# A nanobody against a Tox-ART-HYD1 domain-containing protein

## The starting interface

The target is a Tox-ART-HYD1 domain-containing protein, possibly just one domain of it: MIVYHYTSEKAYNQIMRTREFYPSFFSTALDAAYGEGWYFTDLPPSSSDKELYQLWGQPVPERVKRYLMFDIDESLLQNTRTHVYRLPLETIEGRILKLNLRYTLQRRIVIRFIEGGER

The starting binder is a nanobody (VHH): QVQLVESGGGLVQAGGSLRLSCAASGSIFSISDLGWYRQAPGKQRELVAAITSDGKTEYADSVKGRFTISRDNAKNTVYLQMNSLKPGDTAVYYCNLEHKSGPKFRIYWGQGTQVTVSS

The predicted pose of the binder on its target:
Amino acid sequence: MIVYHYTSEKAYNQIMRTREFYPSFFSTALDAAYGEGWYFTDLPPSSSDKELYQLWGQPVPERVKRYLMFDIDESLLQNTRTHVYRLPLETIEGRILKLNLRYTLQRRIVIRFIEGGER
Amino acid sequence: QVQLVESGGGLVQAGGSLRLSCAASGSIFSISDLGWYRQAPGKQRELVAAITSDGKTEYADSVKGRFTISRDNAKNTVYLQMNSLKPGDTAVYYCNLEHKSGPKFRIYWGQGTQVTVSS
Repeated sequence: MIVYHYTSEKAYNQIMRTREFYPSFFSTALDAAYGEGWYFTDLPPSSSDKELYQLWGQPVPERVKRYLMFDIDESLLQNTRTHVYRLPLETIEGRILKLNLRYTLQRRIVIRFIEGGER
Repeated sequence: QVQLVESGGGLVQAGGSLRLSCAASGSIFSISDLGWYRQAPGKQRELVAAITSDGKTEYADSVKGRFTISRDNAKNTVYLQMNSLKPGDTAVYYCNLEHKSGPKFRIYWGQGTQVTVSS
């Protein structure tokens, strides 16, 4: 499924420089019970700021300026709440998601980075 | 839309040479960064060589001095010259194209070509 990670300009630029996407302990207070991993939404970059802010339950203008777009096999994703998906930490050996790799399971691609950009 | 097609793989004796080619469709080749990756059975995909749009090169330590990446912008083609091949170089080889336009960043992948080095 196509999923997105929204982030600040500063964090985006660091990820683009290193090609390394580190997990977070949790994406919002609403997700605190699910623990560390990579958090995504199915809401595309064409979504309004208000729609994206619902993911955090508050306005977060600095956290929605850039996006990372992935294609991830939905069997790997935990739907933690409406529009929010977690890739568990243990899914990635070494616990760093590398943008310039395509991850395989049983000879099929299950995780790939597609693009990043500005909203 | 960019399509990438690798060619030039095959079976070769240890100590031999192969030249891989990757042809790109579309108009963004000359302003994009190109790379060769490989994936051996049971291993994760790894970077082999990269070349920037301005011609700077990078190599994995395991191939330095044996492999040479080059690009021909007039033919929209990136090459990997592989010399002094070893059985450990046996893998599927993939090209990629990384295109950056302002904050936007996208990665395209080819389908791969098999290289088999017999002892």

Every structure and binding outcome described here comes from computation, with nothing measured. Residues are numbered sequentially along each chain, not by an antibody scheme.

The binder meets the target mainly through CDR3. Its F105 and I107 form backbone hydrogen bonds with target G116 and I114, pairing with the edge of a strand. F105 rests against target M16, R19 and F113, and I107 also leans on F113. Between them, R106 lies along target I114 and E115 and forms a salt bridge with E115.

Binder E98 makes another salt bridge, to target R19, while P103 sits against target E118 and has a backbone hydrogen bond to target Y12. From the framework, Y37, R45 and W109 meet the target loop carrying N100 and R102.

Each mutant is made from, and compared with, the parent, meaning the best design up to that point.

## CDR3 along the target strand

The predicted effect of F105W+R106K is weaker binding. Tryptophan enlarges the ring facing target M16, R19 and F113, while lysine keeps the charge opposite target E115 but offers fewer ways to hydrogen-bond. The mutant has no reliable docked structure, so its contacts are unknown and neither substitution can be singled out.

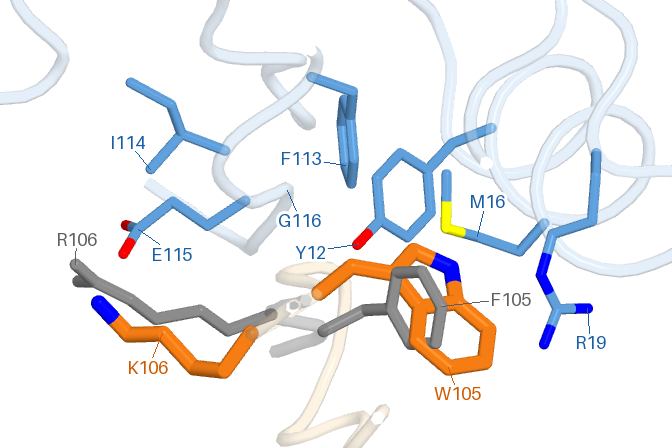
F105W+R106K overlaid on the parent's pose near target M16, R19, F113 and E115, with old side chains gray, new ones orange and target residues blue. In every panel, a dashed line is a polar contact in that particular model; the discussion ignores those that don't recur across predictions.

In modelled binding, F105W+R106S makes the binder inferior to the parent. Serine is short and neutral, so it cannot replace the arginine's salt bridge to target E115. The placement is again uncertain. This mutant and the previous one both add tryptophan and remove arginine, and either change could be responsible.

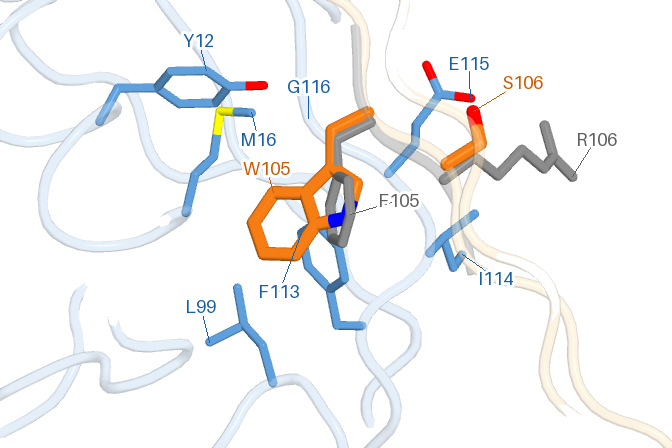
F105W+R106S with target Y12, M16, L99, F113 and E115.

Computed binding strength for E98Y+I107S seems lower than for the parent. Tyrosine removes the negative charge paired with target R19, and serine removes most of the hydrocarbon that covers target F113. Either loss could matter, and the prediction offers no dependable arrangement to distinguish them.

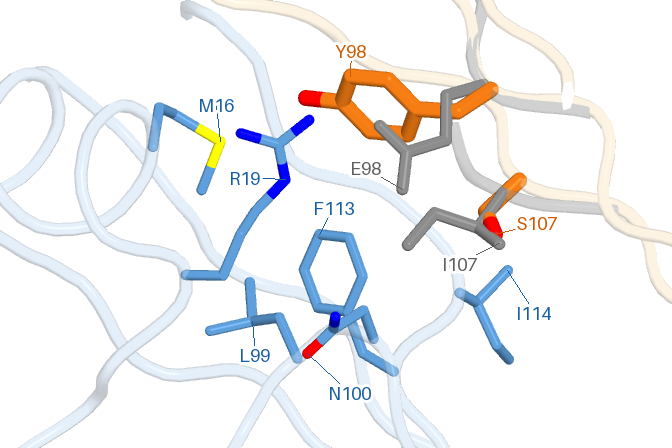
E98Y+I107S superimposed on the parent's pose, near target R19, L99 and F113.

With I107R, expected binding goes down. The parent's isoleucine lies against target F113, and arginine brings a long, charged side chain to that nonpolar spot. The mutant does not dock convincingly, but as a single substitution it suggests that position 107 is better suited to a hydrophobic residue.

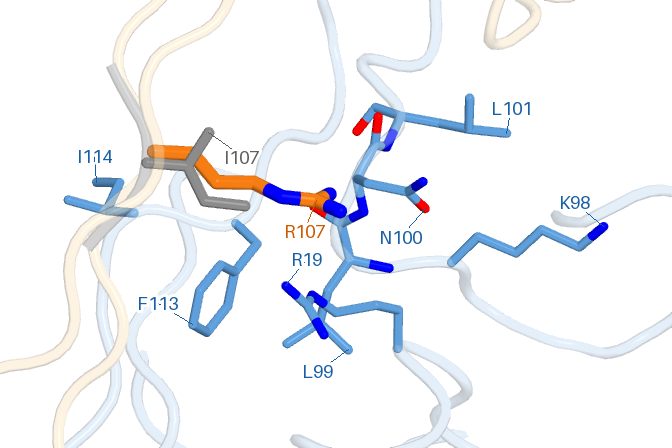
I107R placed on the parent's pose, among target R19, L99, N100 and F113.

F105L is predicted to weaken binding. Leucine is still hydrophobic, but it is smaller than phenylalanine and has no flat face to present to target M16, R19 and F113. No clear pose emerges. The inference is that hydrophobicity alone is not enough here.

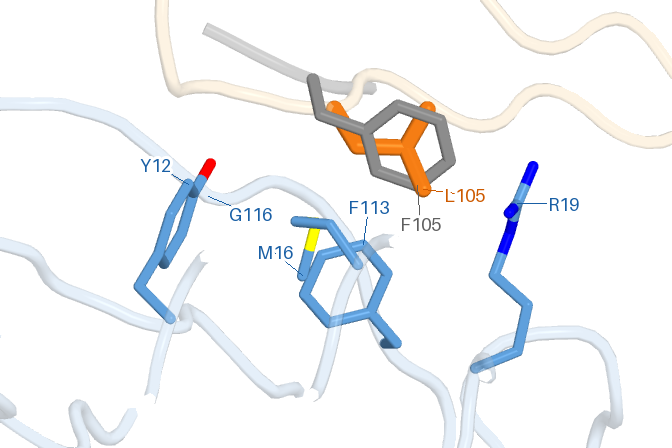
F105L overlaid on the parent's pose beside target M16, R19 and F113.

As a binder, F105Y+I107L is computed to be inferior to the parent. Both substitutions are conservative and affect residues touching target F113: one adds a hydroxyl to the ring, and the other moves a branch point. The hydroxyl may be awkward in largely nonpolar surroundings, though the docking is too uncertain to show this.

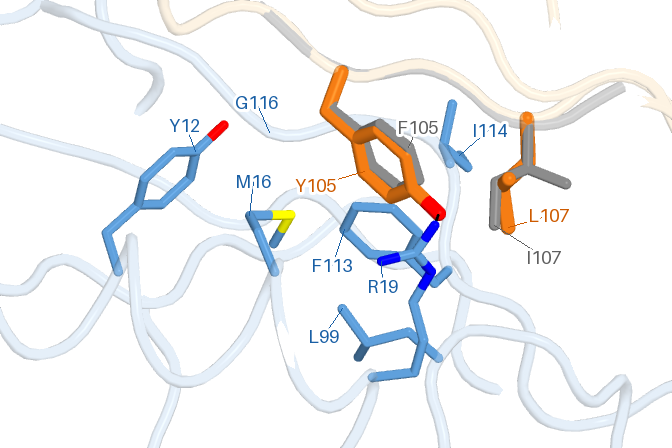
F105Y+I107L with target Y12, M16, R19, L99 and F113.

Predicted affinity for K104Y+F105Y appears lower than the parent's. Binder K104 only grazes target Y12 and the stretch from E115 to G117, so there is little direct contact to lose, and where the new rings sit is unresolved. Both mutants with Y105 fall behind, which casts suspicion on that tyrosine without isolating it.

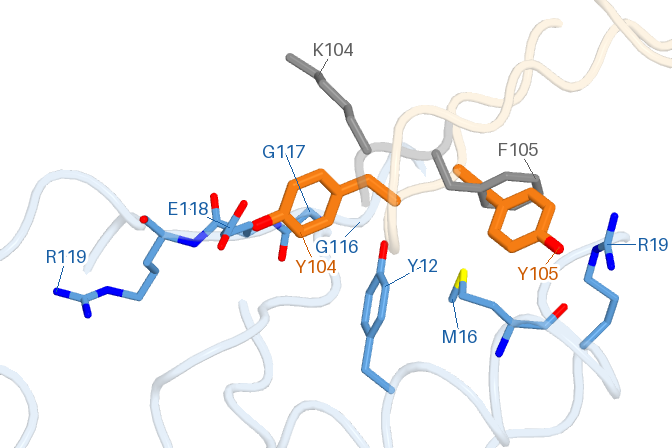
K104Y+F105Y superimposed on the parent's pose, near target Y12, M16, R19 and G116.

R106H sends modelled binding down. Histidine is shorter than arginine and mostly uncharged at neutral pH, making it a poor partner for target E115. Although no trustworthy complex results, this change stands alone. Together with the lysine and serine mutants, it suggests that arginine's reach and charged, hydrogen-bonding tip both matter.

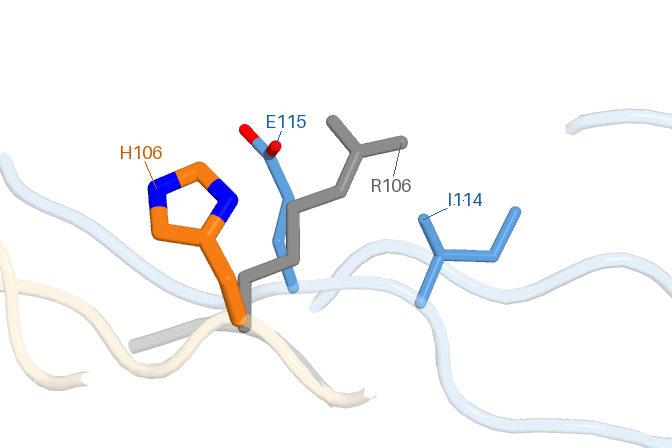
R106H placed on the parent's pose next to target I114 and E115.

## CDR3 around target Y12 and F113

The expected effect of P103V is stronger binding. Valine keeps the backbone hydrogen bond to target Y12 and the contact with target E118, and it also lies against target G117. The gain may come from this closer fit, or from freeing the backbone of proline's ring. V103 is carried forward into the new parent.

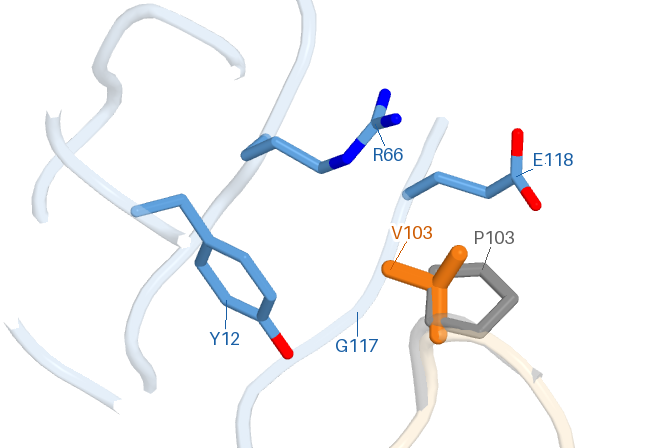
P103V with target Y12, R66, G117 and E118.

In predicted binding, F105W+I107L makes the binder superior to the parent. W105 keeps the phenylalanine's contacts with target M16, R19 and F113 and extends to Y12, I15, L68, L99 and G116. The larger ring appears to fill a mostly hydrophobic pocket between the target's helix and strands. L107 stays on target F113 and, in this model, also touches target N100. Both backbone hydrogen bonds to the strand survive.

Elsewhere, binder K100 gains a hydrogen bond to the backbone of target M16, E98 settles against target R19, and Y37 picks up contact with target N100, while R106 loses touch with target I114. The earlier W105 mutants lack R106, V103 and L107, so the value of tryptophan may depend on its neighbours. This pair does not separate the two contributions, and both substitutions enter the parent.

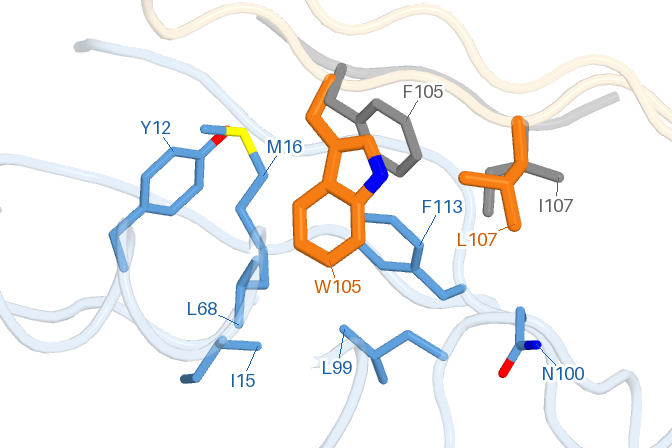
F105W+I107L among target Y12, I15, M16, L68, L99, N100 and F113.

## CDR1 and CDR3 around target R19

Modelled binding strength for I31T+D33N is higher than for the parent. Both positions are in CDR1. Residue 31 has no lasting contact with the target as either isoleucine or threonine, and residue 33 only brushes target R19 as either aspartate or asparagine. The mutant sheds a hydrophobic side chain and a negative charge, but the contacts do not explain the gain. Both substitutions are kept.

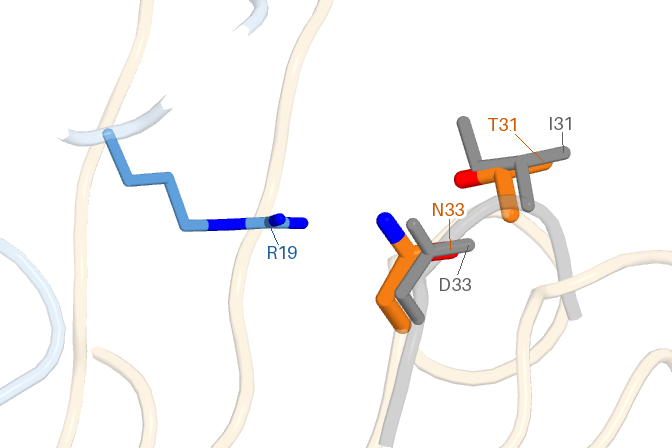
I31T+D33N with target R19.

With E98Y+W105P, predicted binding drops sharply. Tyrosine gives up the salt bridge to target R19. Proline is far too small to fill the tryptophan's pocket, and it lacks the backbone NH that strand pairing can use. The mutant finds no credible binding position, and either substitution could account for that.

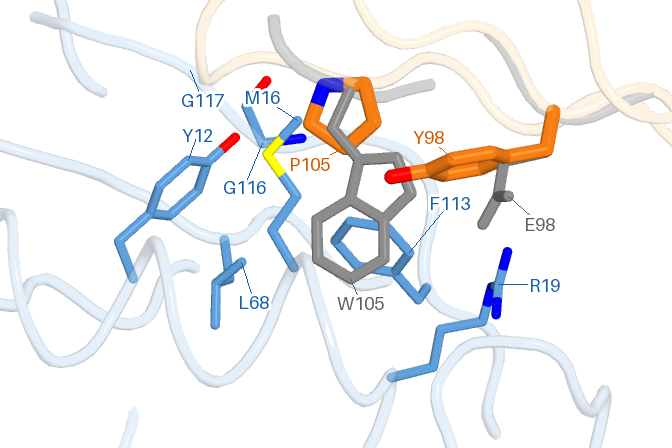
E98Y+W105P overlaid on the parent's pose, near target Y12, M16, R19, L68 and F113.

The computed effect of E98Y alone is much weaker binding. The docking is unresolved even with W105 in place, so this substitution is enough to cause a large loss. The parent's glutamate both rests against target R19 and balances its charge. A neutral ring cannot supply that charge, a likely cost in every Y98 mutant.

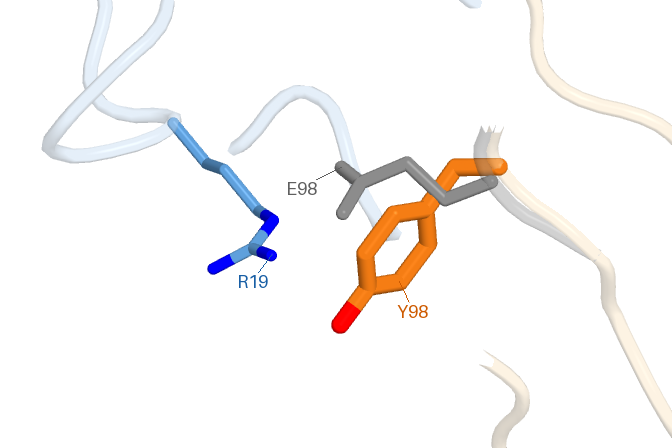
E98Y superimposed on the parent's pose beside target R19.

## The CDR3 loop from target M16 to the strand

K100W+K104F is expected to make the binder far inferior to the parent. Binder K100 lies on target M16 and hydrogen-bonds to its backbone, despite being near the like charge of target R19. Binder K104 only skims target Y12, M16 and G116. Replacing both lysines with bulky rings may cost that hydrogen bond or disturb the loop, but there is no dependable model of the complex to check.

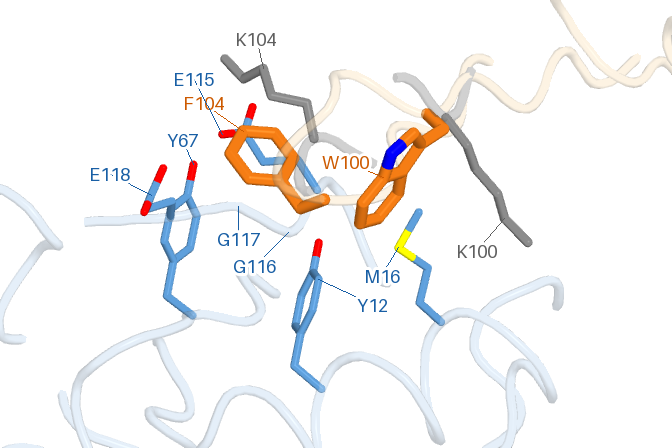
K100W+K104F placed on the parent's pose, near target Y12, M16, E115 and G116.

Predicted binding strength for G102N seems level with the parent. Binder residue 102 makes only glancing contact with target M16, before and after. There appears to be room for a small polar side chain but little for it to do, and the parent keeps its glycine.

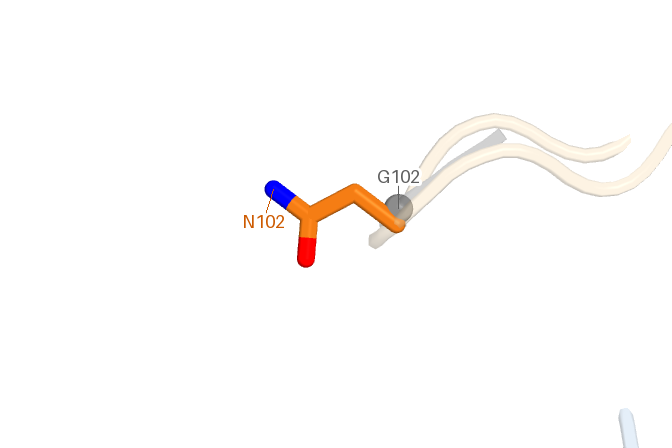
G102N, with no target residue near enough to be drawn.

On reverting with W105F, computed binding falls steeply. Phenylalanine still touches target M16, R19 and F113 and keeps the backbone hydrogen bond to G116, but it no longer reaches Y12, I15, L68 or L99. Binder K100 also loses its hydrogen bond and contact with target M16, while R106 regains contact with target I114. Because L107 remains, this mutant isolates the tryptophan's contribution in this parent, which probably comes from filling the pocket more completely.

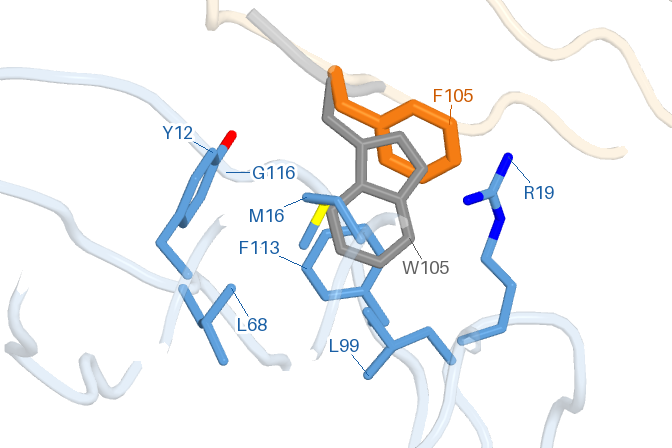
W105F among target Y12, M16, R19, L68, L99 and F113.

The predicted effect of V103W+L107S is far weaker binding. Tryptophan puts a large ring where valine sits against target E118, and serine withdraws the hydrophobic cover from target F113. Serine at 107 also accompanied an earlier loss, but crowding at 103 is possible too. The mutant's position on the target is too doubtful to decide between them.

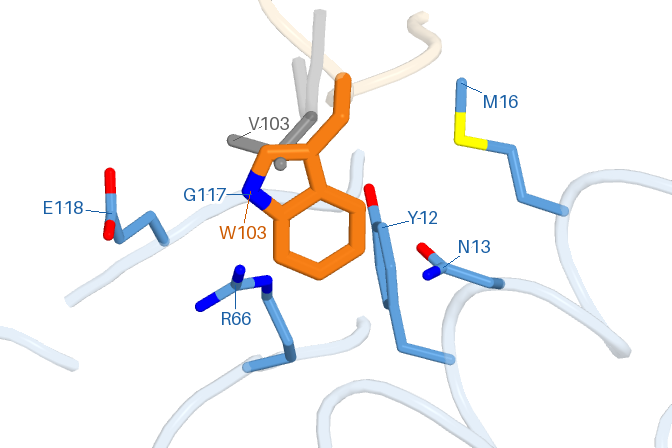
V103W overlaid on the parent's pose, near target Y12, R66, G117 and E118.

In modelled binding, R106A+L107I leaves the binder far inferior to the parent. Alanine cannot form the salt bridge to target E115, and isoleucine restores the original side chain beside target F113. No convincing pose is found. The loss fits every other replacement of R106, although the change at 107 may share responsibility.

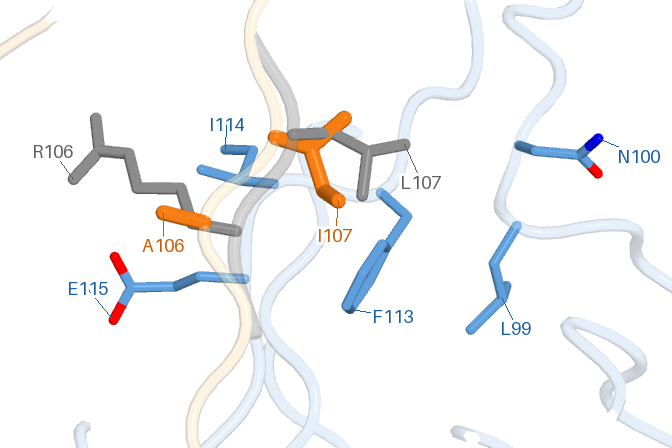
R106A+L107I superimposed on the parent's pose, near target L99, F113, I114 and E115.

Expected binding strength for K100I+L107I is much lower than for the parent. Binder I100 still touches target M16 and no longer puts a positive charge near target R19, but the hydrogen bond to the M16 backbone is gone. I107 retains both the contact with target F113 and the backbone hydrogen bond to target I114. The missing hydrogen bond at 100 is the most visible explanation, though a subtler cost of isoleucine at 107 cannot be excluded.

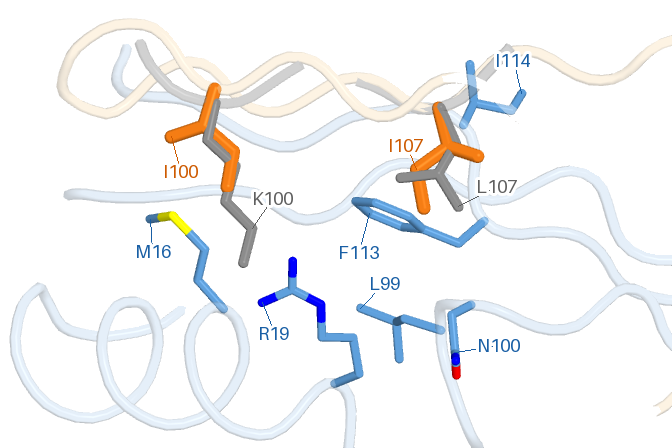
K100I+L107I with target M16, R19, L99, F113 and I114.

## The whole interface

The best design overall carries I31T+D33N+P103V+F105W+I107L: QVQLVESGGGLVQAGGSLRLSCAASGSIFSTSNLGWYRQAPGKQRELVAAITSDGKTEYADSVKGRFTISRDNAKNTVYLQMNSLKPGDTAVYYCNLEHKSGVKWRLYWGQGTQVTVSS

It is predicted to bind far better than the starting nanobody, with moderate confidence in the modelled interface. In its framework, Y37 hydrogen-bonds to target N100 and touches L101, Q39 hydrogen-bonds to target T104, and W109 lies against target N100 and R102. Binder R45 remains against target R102 despite their like charges. No mutant tests these framework positions.

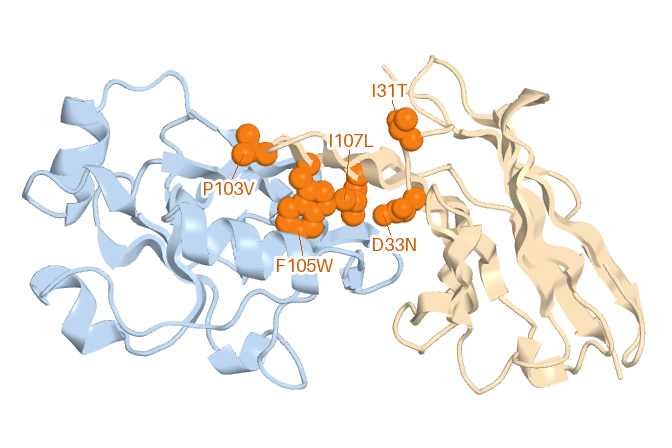
The final complex, with the target pale blue, the binder pale orange and the side chains that differ from the start as orange spheres.

The predictions favor a CDR3 that pairs its backbone with target I114 and G116 and places tryptophan at binder position 105, in the pocket lined by target Y12, I15, M16, L68, L99 and F113. That tryptophan does well alongside V103, R106 and L107. Position 107 suits an aliphatic side chain against target F113, with leucine in the best design, and position 103 suits a compact valine near target E118.

Around this hydrophobic centre, the models favor glutamate at 98 for target R19, arginine at 106 for target E115 and, less certainly, lysine at 100 for the backbone of target M16. Position 102 tolerates glycine or asparagine, and T31 with N33 helps as a pair for reasons the contacts do not show.

The predictions argue against a smaller residue at 105, a charged or small polar one at 107, tyrosine at 98, and replacing R106. Tyrosine at 105 and bulky rings at 100, 103 and 104 also look unpromising, although each appears only in combination with another substitution.